User: The target is a bacterial dienelactone hydrolase domain-containing protein.

Target sequence: MNGKMIEVGEKSNSVRGYLSLPESNKGPGVLVIQEWWGLVHHIKKQADVFAENGYVAFAPDLYDGVTAEEPDHAMTLMRELEMDHAARVLKAASSFLKSHALNSTGKVGCVGYCMGGGMCFYLATMNAVDAVAPYYGVLTKHEPDWSKVNCAIQGHYAENDPVTDQVPDLRRALDEHEVKNEFFIYSGAQHAFCNDDRSEVYDQEAAELSLTRTVEFFKKELS

Starting binder: SRRRRAIKRFFKAMIKDNFGPDLLGNEDDTDPNERRRRRKKDYKELLRKWFGFNDDEIAEVFAR

Folding the sequences together gives this model.
């Protein structure tokens, strides 16, 4: 792993997270949003992967240094996470990336996985990011206000995942509000197919193809 | 809605995959296993807080 844990921002609004820098020394920013497990190895590795593709990649810590290895603990952490706190951290993380000295365009893309995939849609409504790529995202009780979305959305969903049933309704809502969107459904894949720390769900072909598509999408949207 | 149904099905699947089918059922107040009762209570709280499910929707998630 080639990134570092850092803390940025003012004392009253600081953000802790994993920063990975591109070898080219310059590129757009990419915000990487965790699953319900916390800022674990898999998420830090995703930040490294985007840095290897030329992005200033930052994965903010939504759980204040705590991670879960067991579903009971993950459930507790997610249940205790306040939405206002998550929004504050993510907006501060995006602001940090937008102003980073190595951010060549001043633009920030956002990827997120499961819980973080749902948060991508939310961030799109806040004018906080310039493109979002949600992965198997689970939306919260709050319907996003699609009329506020000014960036493109590229969704990545698994065929063998109940959350994928929401994709037709998502596409319809986005189309009605003239939001640029495209969605990919990966044949044979399961929920969390990008998590190579979970061999029972990891799908290398889907993970690699979705990454290729996300990198191409960010190349178009963040330049 | 289709989205709410998809999310309910997802959380039922997650119960089975992470905790086993024995967590399902709507008779949780009489369950003598304290760990299972607490786990079920915590899961219901998550569904209410983050996903806004009412009691009928939660019952659907836990239905065998």
């Amino acid at each position: 792993m080639n990134g570092k844990m850092i803390e940025v921002g003012e004392k009253s609004n600081s953000v802790r997270g994993y920063l990975s820098l591109p070898e080219s020394n310059k590129g757009p920013g990419v915000l990487v949003i965790q699953e319900w497990w916390g800022l674990v190895h898999h998420i830090k590795k995703q930040a490294d992967v985007f840095a290897e593709n030329g992005y200033v990649a930052f994965a903010p810590d939504l759980y204040d240094g705590v991670t879960a290895e067991e579903p009971d603990h993950a459930m507790t952490l997610m249940r205790e996470l306040e939405m206002d706190h998550a929004a504050r951290v993510l907006k501060a993380a995006s602001s940090f990336l937008k102003s980073h000295a190595l951010n060549s365009t001043g633009k920030v893309g956002c990827v997120g996985y499961c819980m973080g995939g749902g948060m991508c849609f939310y961030l799109a409504t806040m004018n906080a990011v310039d493109a979002v790529a949600p992965y198997y995202g689970v939306l919260t009780k709050h319907e996003p206000d699609w009329s506020k979305v000014n960036c493109a959305i590229q969704g990545h969903y698994a065929e063998n995942d109940p959350v994928t049933d929401q994709v037709p309704d998502l596409r319809r809502a986005l189309d009605e509000h003239e939001v640029k969107n495209e969605f990919f459904i990966y044949s044979g894949a399961q929920h969390a197919f990008c998590n190579d720390d979970r061999s029972e769900v990891y799908d290398q072909e889907a993970a690699e193809l979705s990454l290729t598509r996300t990198v191409e999408f960010f190349k178009k949207e963040l330049s | 809605s289709r989205r709410r149904r998809a999310i309910k099905r997802f959380f039922k699947a997650m119960i089975k995959d992470n905790f086993g089918p024995d967590l399902l059922g709507n008779e949780d107040d009489t369950d003598p296993n304290e760990r299972r009762r607490r786990r079920k209570k915590d899961y219901k709280e998550l569904l209410r807080k983050w996903f806004g499910f009412n009691d009928d929707e939660i019952a659907e998630v836990f239905a065998r």

Advisor: All structures and binding effects described here are predicted rather than measured.

User: What does I7L do in the binder's first helix?

Advisor: I7 only grazes target V138 and L139. The swap ranks higher, so this design becomes the template, the running best on which trials build. Leucine grazes the same pair, while binder F19 gains contact with target M75, perhaps through a small shift in seating.

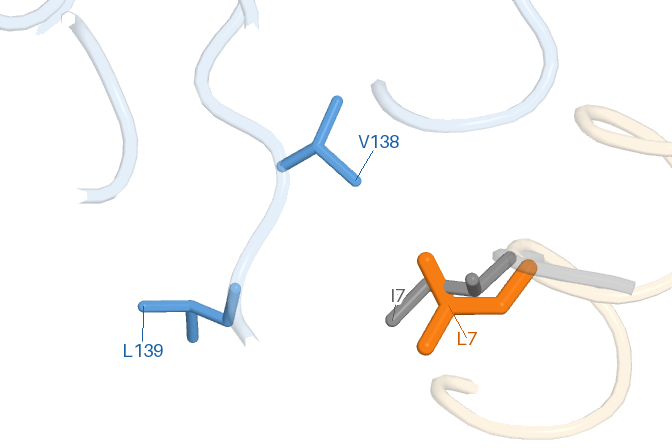
I7L, with the old side chain gray, the new one orange, and target V138 and L139 blue. Here and below, any dashes link polar atoms that lie close in one sampled model; a bond that most other predictions lack is treated as absent in the text.

User: And F10S, in the same helix?

Advisor: F10 rests against target V138, P162, V163 and H191. Predicted affinity decreases sharply, and the template stays. No reliable pose emerges, probably because small, polar serine cannot cover this largely nonpolar patch.

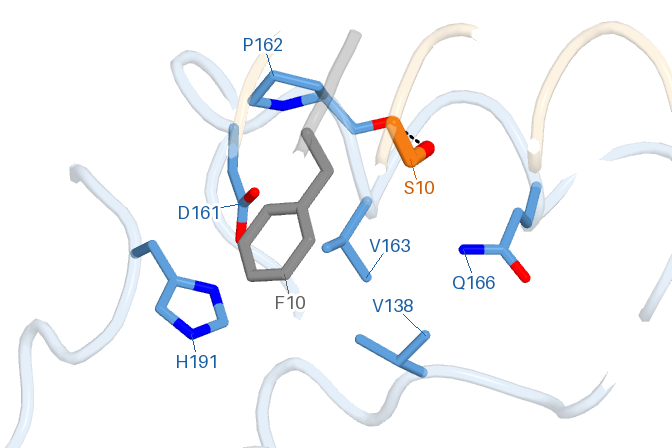
F10S beside target V138, P162, V163 and H191.

User: What about A6L, F10L and R48S together?

Advisor: A6 touches target D165, F10 covers its patch, and R48, in the second helix, skims target K141. The trial ranks far lower. The binder's placement is uncertain; losing the ring is a plausible cause, but the swaps are not separated here.

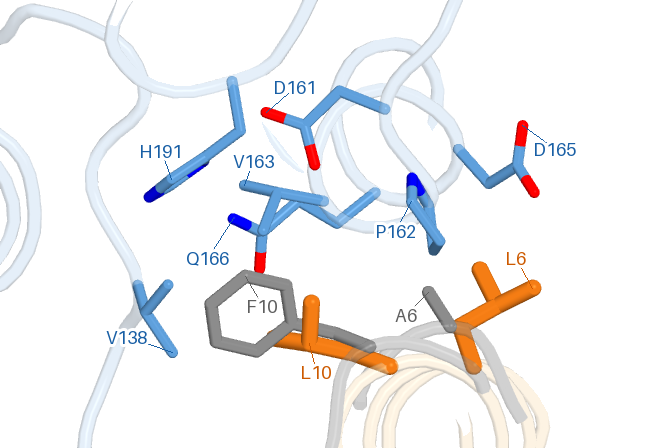
F10L and A6L near target V138, V163, D165 and H191.

User: How does L46E fare in the second helix?

Advisor: L46 lies against target M78 and R79. This swap is predicted to be very harmful. It yields no dependable pose, possibly because burying a charge beside methionine costs more than the nearby arginine repays.

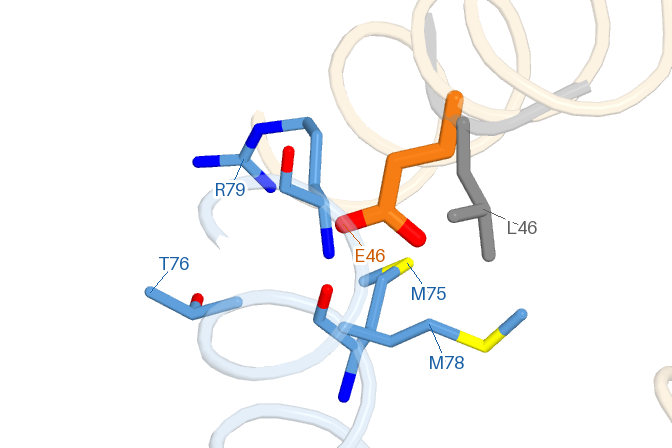
L46E laid onto the earlier pose, by target M78 and R79.

User: What if that helix takes E34P, R39Q and D42E?

Advisor: E34 has no lasting target contact, R39 forms a salt bridge with target D72, and D42 touches target M75 and pairs with R79. The modelled interaction gets stronger, and all three swaps enter the template. P34 remains off the interface, Q39 hydrogen-bonds to D72, and E42 keeps the aspartate's partners. Glutamate's longer reach may help, though no single swap can be credited.

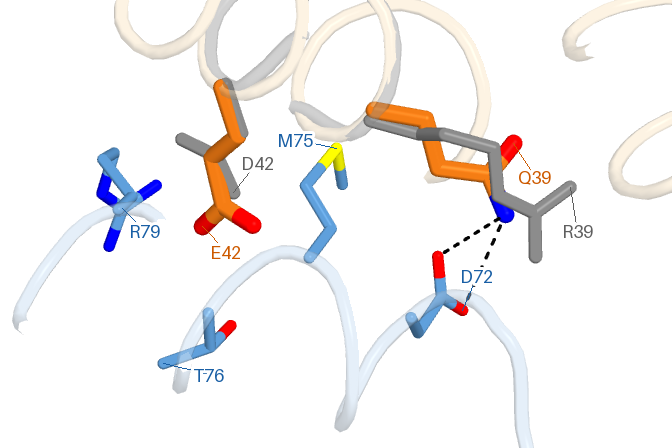
D42E and R39Q with target D72, M75 and R79.

User: And L7I, M14Q and E42D?

Advisor: L7 brushes target V138, L139 and V163, M14 in the first helix leans on target W36, and E42 meets target M75 and R79. The combination is inferior by the score. I7 contacts V138, Q14 grazes target H191, D42 keeps both partners, and binder F10 loses target P162. Undoing two earlier swaps may be responsible.

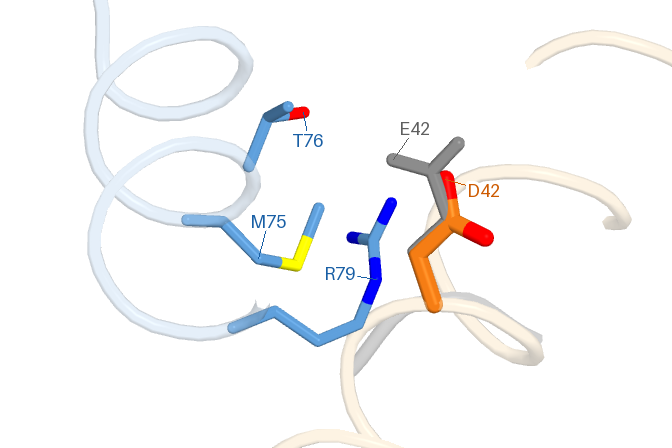
E42D beside target M75, T76 and R79.

User: What comes of R3A, D17E and N18H in the first helix?

Advisor: R3 touches target L139 and Q166 and pairs with E143; D17 has no steady partner, and N18 meets target P71. The ranking is about unchanged, so the template stands. A3 retains only Q166. E17 bridges to target R198 but nears like-charged E200, while H18 adds target W36 and W37. Gains and losses may cancel.

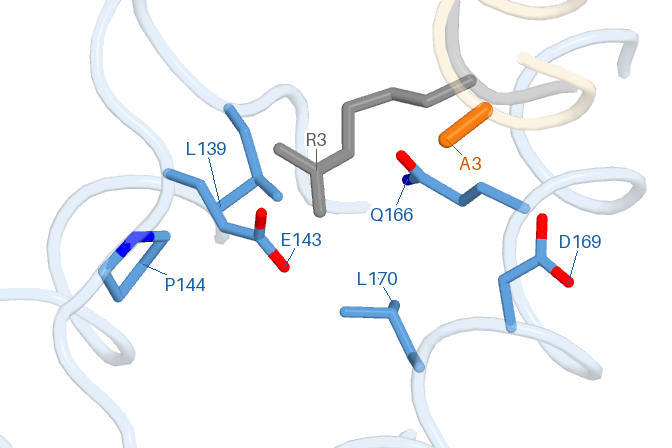
R3A near target L139, E143 and Q166.

User: What does K16R do?

Advisor: K16, in the first helix, has no regular contact with the target. The swap is predicted to be harmless but brings no gain and is not kept. Arginine finds no partner either and preserves the charge, which likely explains the tie.

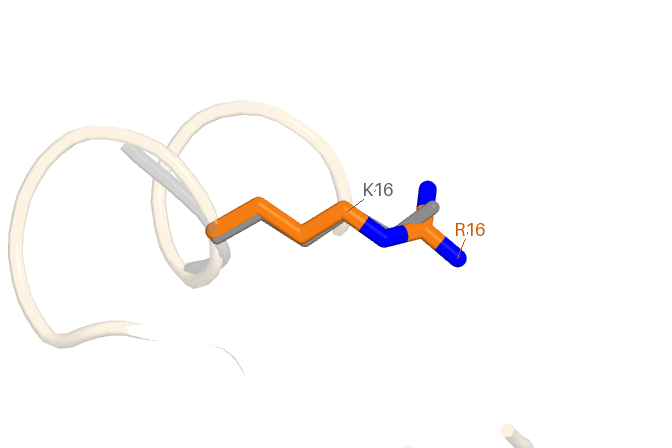
K16R, with no target residue close enough to draw.

User: How about Y43F, L46Y and R48Q?

Advisor: On the target, Y43 touches M75, L46 meets M78 and R79, and R48 skims K141. Predicted affinity decreases greatly. F43 and Q48 keep those contacts and Y46 adds M75, but binder E42, W50 and F51 lose target M75, M119 and M78, respectively. The bulkier tyrosine may displace its neighbours from these methionines.

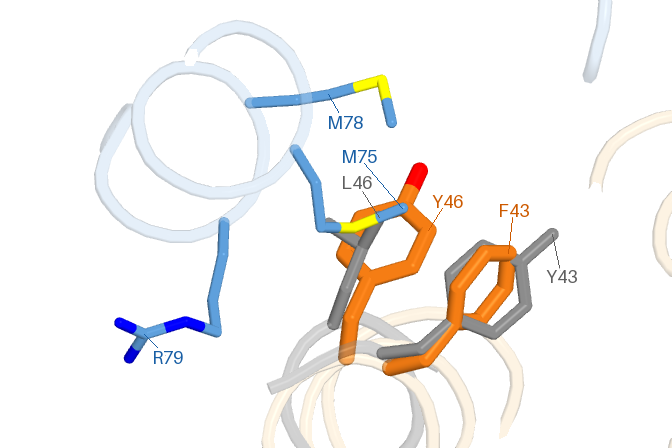
L46Y and Y43F against target M75, M78 and R79.

User: What does F10L do alone?

Advisor: F10 spans target V138, P162, V163 and H191. The variant ranks far lower. Leucine holds V138 and V163 but misses P162 and H191, suggesting that the patch needs a broad ring as well as nonpolar character.

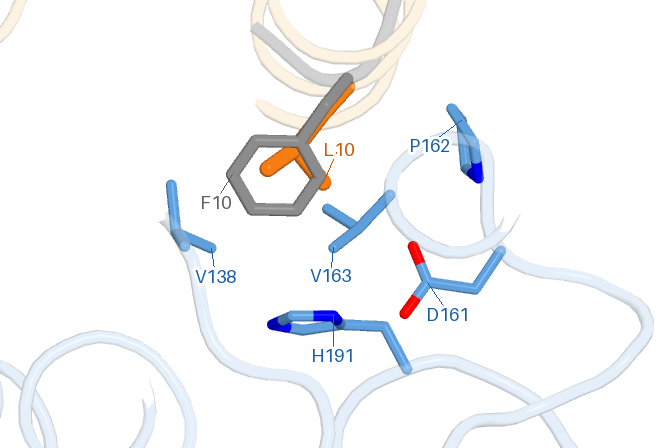
F10L among target V138, P162, V163 and H191.

User: And R2Y, R3N and Q39K?

Advisor: R2 and R3 form salt bridges with target D169 and E143, respectively, and Q39 hydrogen-bonds to target D72. The modelled interaction gets much weaker. Y2 moves to target L139 and E143, N3 makes a backbone hydrogen bond to target Q166, and K39 pairs with D72. Losing both arginines beside an acidic surface may outweigh these gains.

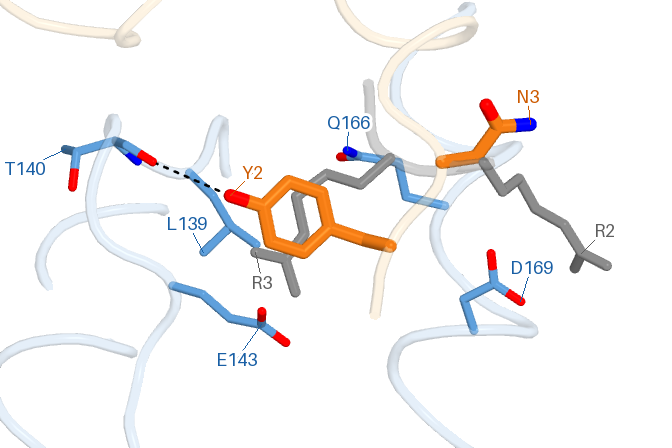
R2Y and R3N near target E143, Q166 and D169, with the old binder laid onto the new pose.

User: What about M14Q by itself?

Advisor: M14 rests on target W36. The swap is predicted to be helpful and joins the template. Glutamine leaves W36 and only brushes target H191, so the contacts do not explain the gain. The result does suggest that L7I, E42D or both caused the earlier decline when combined with it.

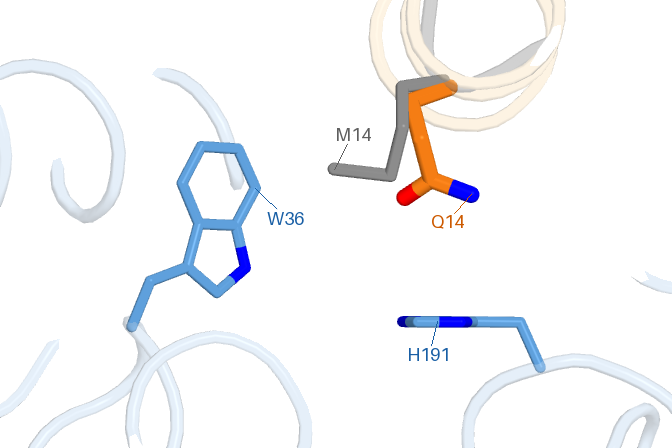
M14Q with target W36 and H191.

User: How does W50V fare in the second helix?

Advisor: W50 nestles among target M78, L81, M83, M119 and T140, and hydrogen-bonds to the backbones of M78 and K141. Predicted affinity holds roughly level, and the template keeps tryptophan. Valine retains just T140 and the backbone bond to K141, while binder L46 gains target M75. Why shedding so much contact costs so little is unclear.

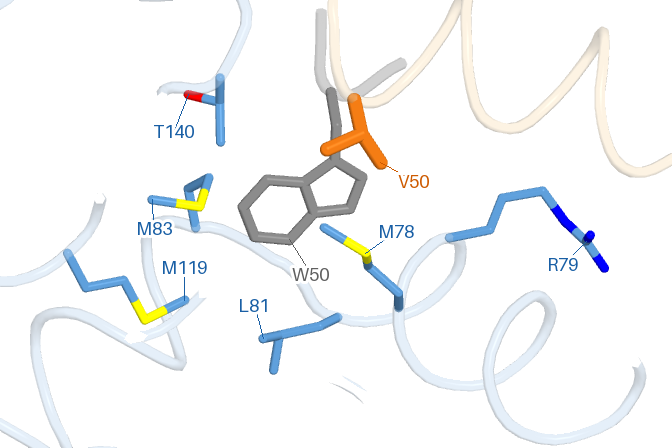
W50V beside target M78, L81, M83, M119 and T140.

User: What follows from D22E, E27Y and E42A?

Advisor: D22 and E27 sit in a binder loop without stable target contacts; E42 touches target M75 and pairs with R79. This trial is far inferior by the score. The loop positions stay unengaged, A42 keeps only M75, and binder R38 loses its salt bridge to target D72. Both charge pairs also vanish harmlessly with W50V, so lost packing against R79 or loop effects may matter more.

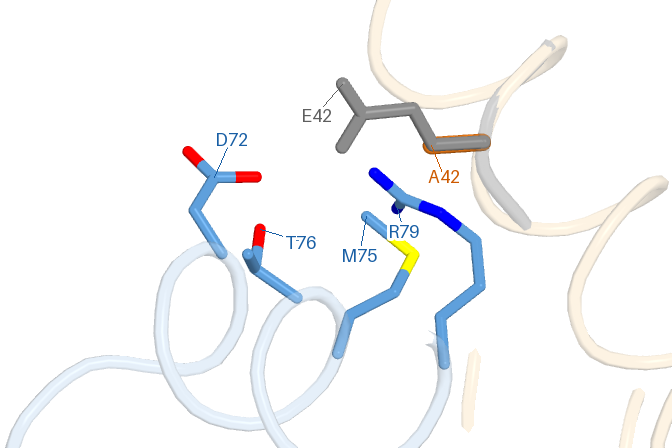
E42A near target D72, M75 and R79.

User: And E45K, R48V and K49F?

Advisor: E45 pairs with target R79, and R48 skims target K141. K49 bridges to target E82 and hydrogen-bonds to the backbones of R79 and L81. The design ranks lower. K45 touches R79 without a salt bridge, V48 still skims K141, and F49 keeps only its backbone bond to K141. Poorer charge matching probably contributes.

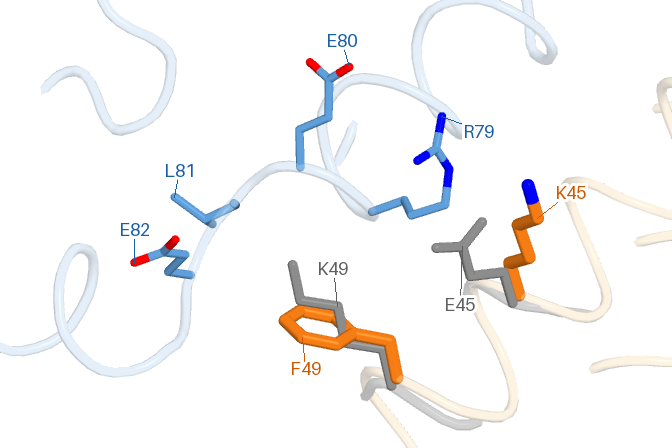
K49F and E45K by target R79, L81 and E82.

User: How do F10I, L46R and G52Y fare?

Advisor: F10 covers target V138, P162, V163 and H191, L46 lies against target M78 and R79, and G52, in a loop, grazes target K141. Together the swaps are predicted to be very harmful. No trustworthy placement results, plausibly because the ring is lost and a positive charge is set beside R79, though neither effect is isolated.

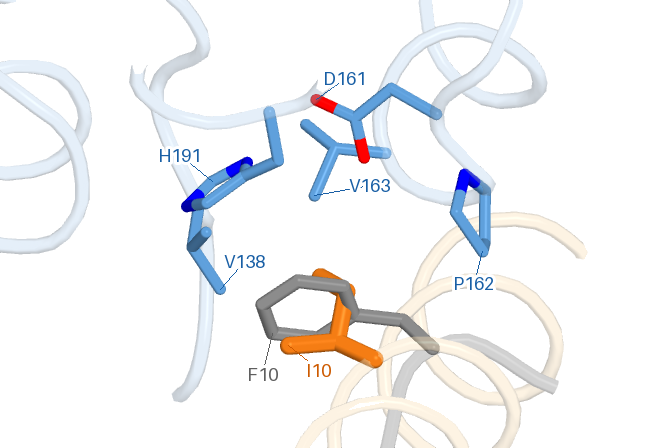
F10I near target V138, P162, V163 and H191.

User: What do Q14N, N18F and E27Q do?

Advisor: Q14 brushes target H191, N18 touches target P71, and E27 lacks a steady partner. Predicted affinity decreases. N14 grazes target W36, Q27 stays unengaged, and F18 spreads over target W36, W37, P71 and R198. These wider contacts offer no clear reason for the decline.

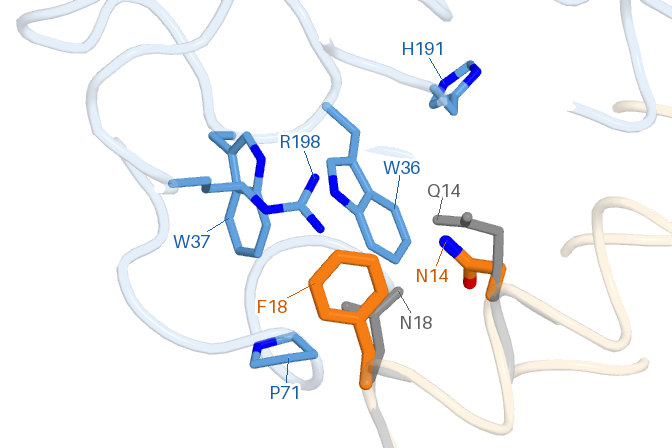
N18F and Q14N with target W36, W37, P71, H191 and R198.

User: Which design is best overall?

Advisor: The template carrying I7L, M14Q, E34P, R39Q and D42E ranks far higher than the start, and its interface is confidently predicted.

Final binder: SRRRRALKRFFKAQIKDNFGPDLLGNEDDTDPNPRRRRQKKEYKELLRKWFGFNDDEIAEVFAR

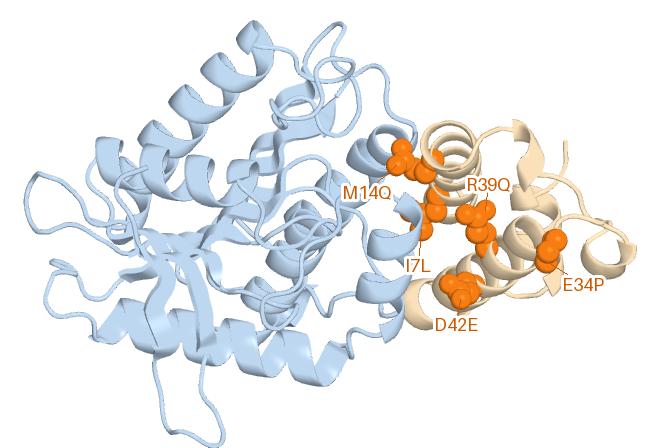
The final complex, target pale blue and binder pale orange, with side chains that differ from the start as orange spheres.

User: What does this target want from a binder?

Advisor: The predictions favor two nonpolar anchors: phenylalanine at binder position 10, spanning target V138, P162, V163 and H191, and leucine at 46, against target M78 and R79. Binder F19, Y43, W50 and F51 extend the packing, although position 50 tolerates valine.

Around these, the predictions favor matched polar partners: arginines at 2 and 3 for target D169 and E143, glutamine at 39 for D72, glutamates at 42 and 45 for R79, and lysine at 49 for E82. That evidence comes from combined swaps, whereas leucine at 7 and glutamine at 14 each rank higher alone.

They argue against removing the ring at 10, putting charge or bulk at 46, stripping the flanking charges, and assuming that more contact means a better design.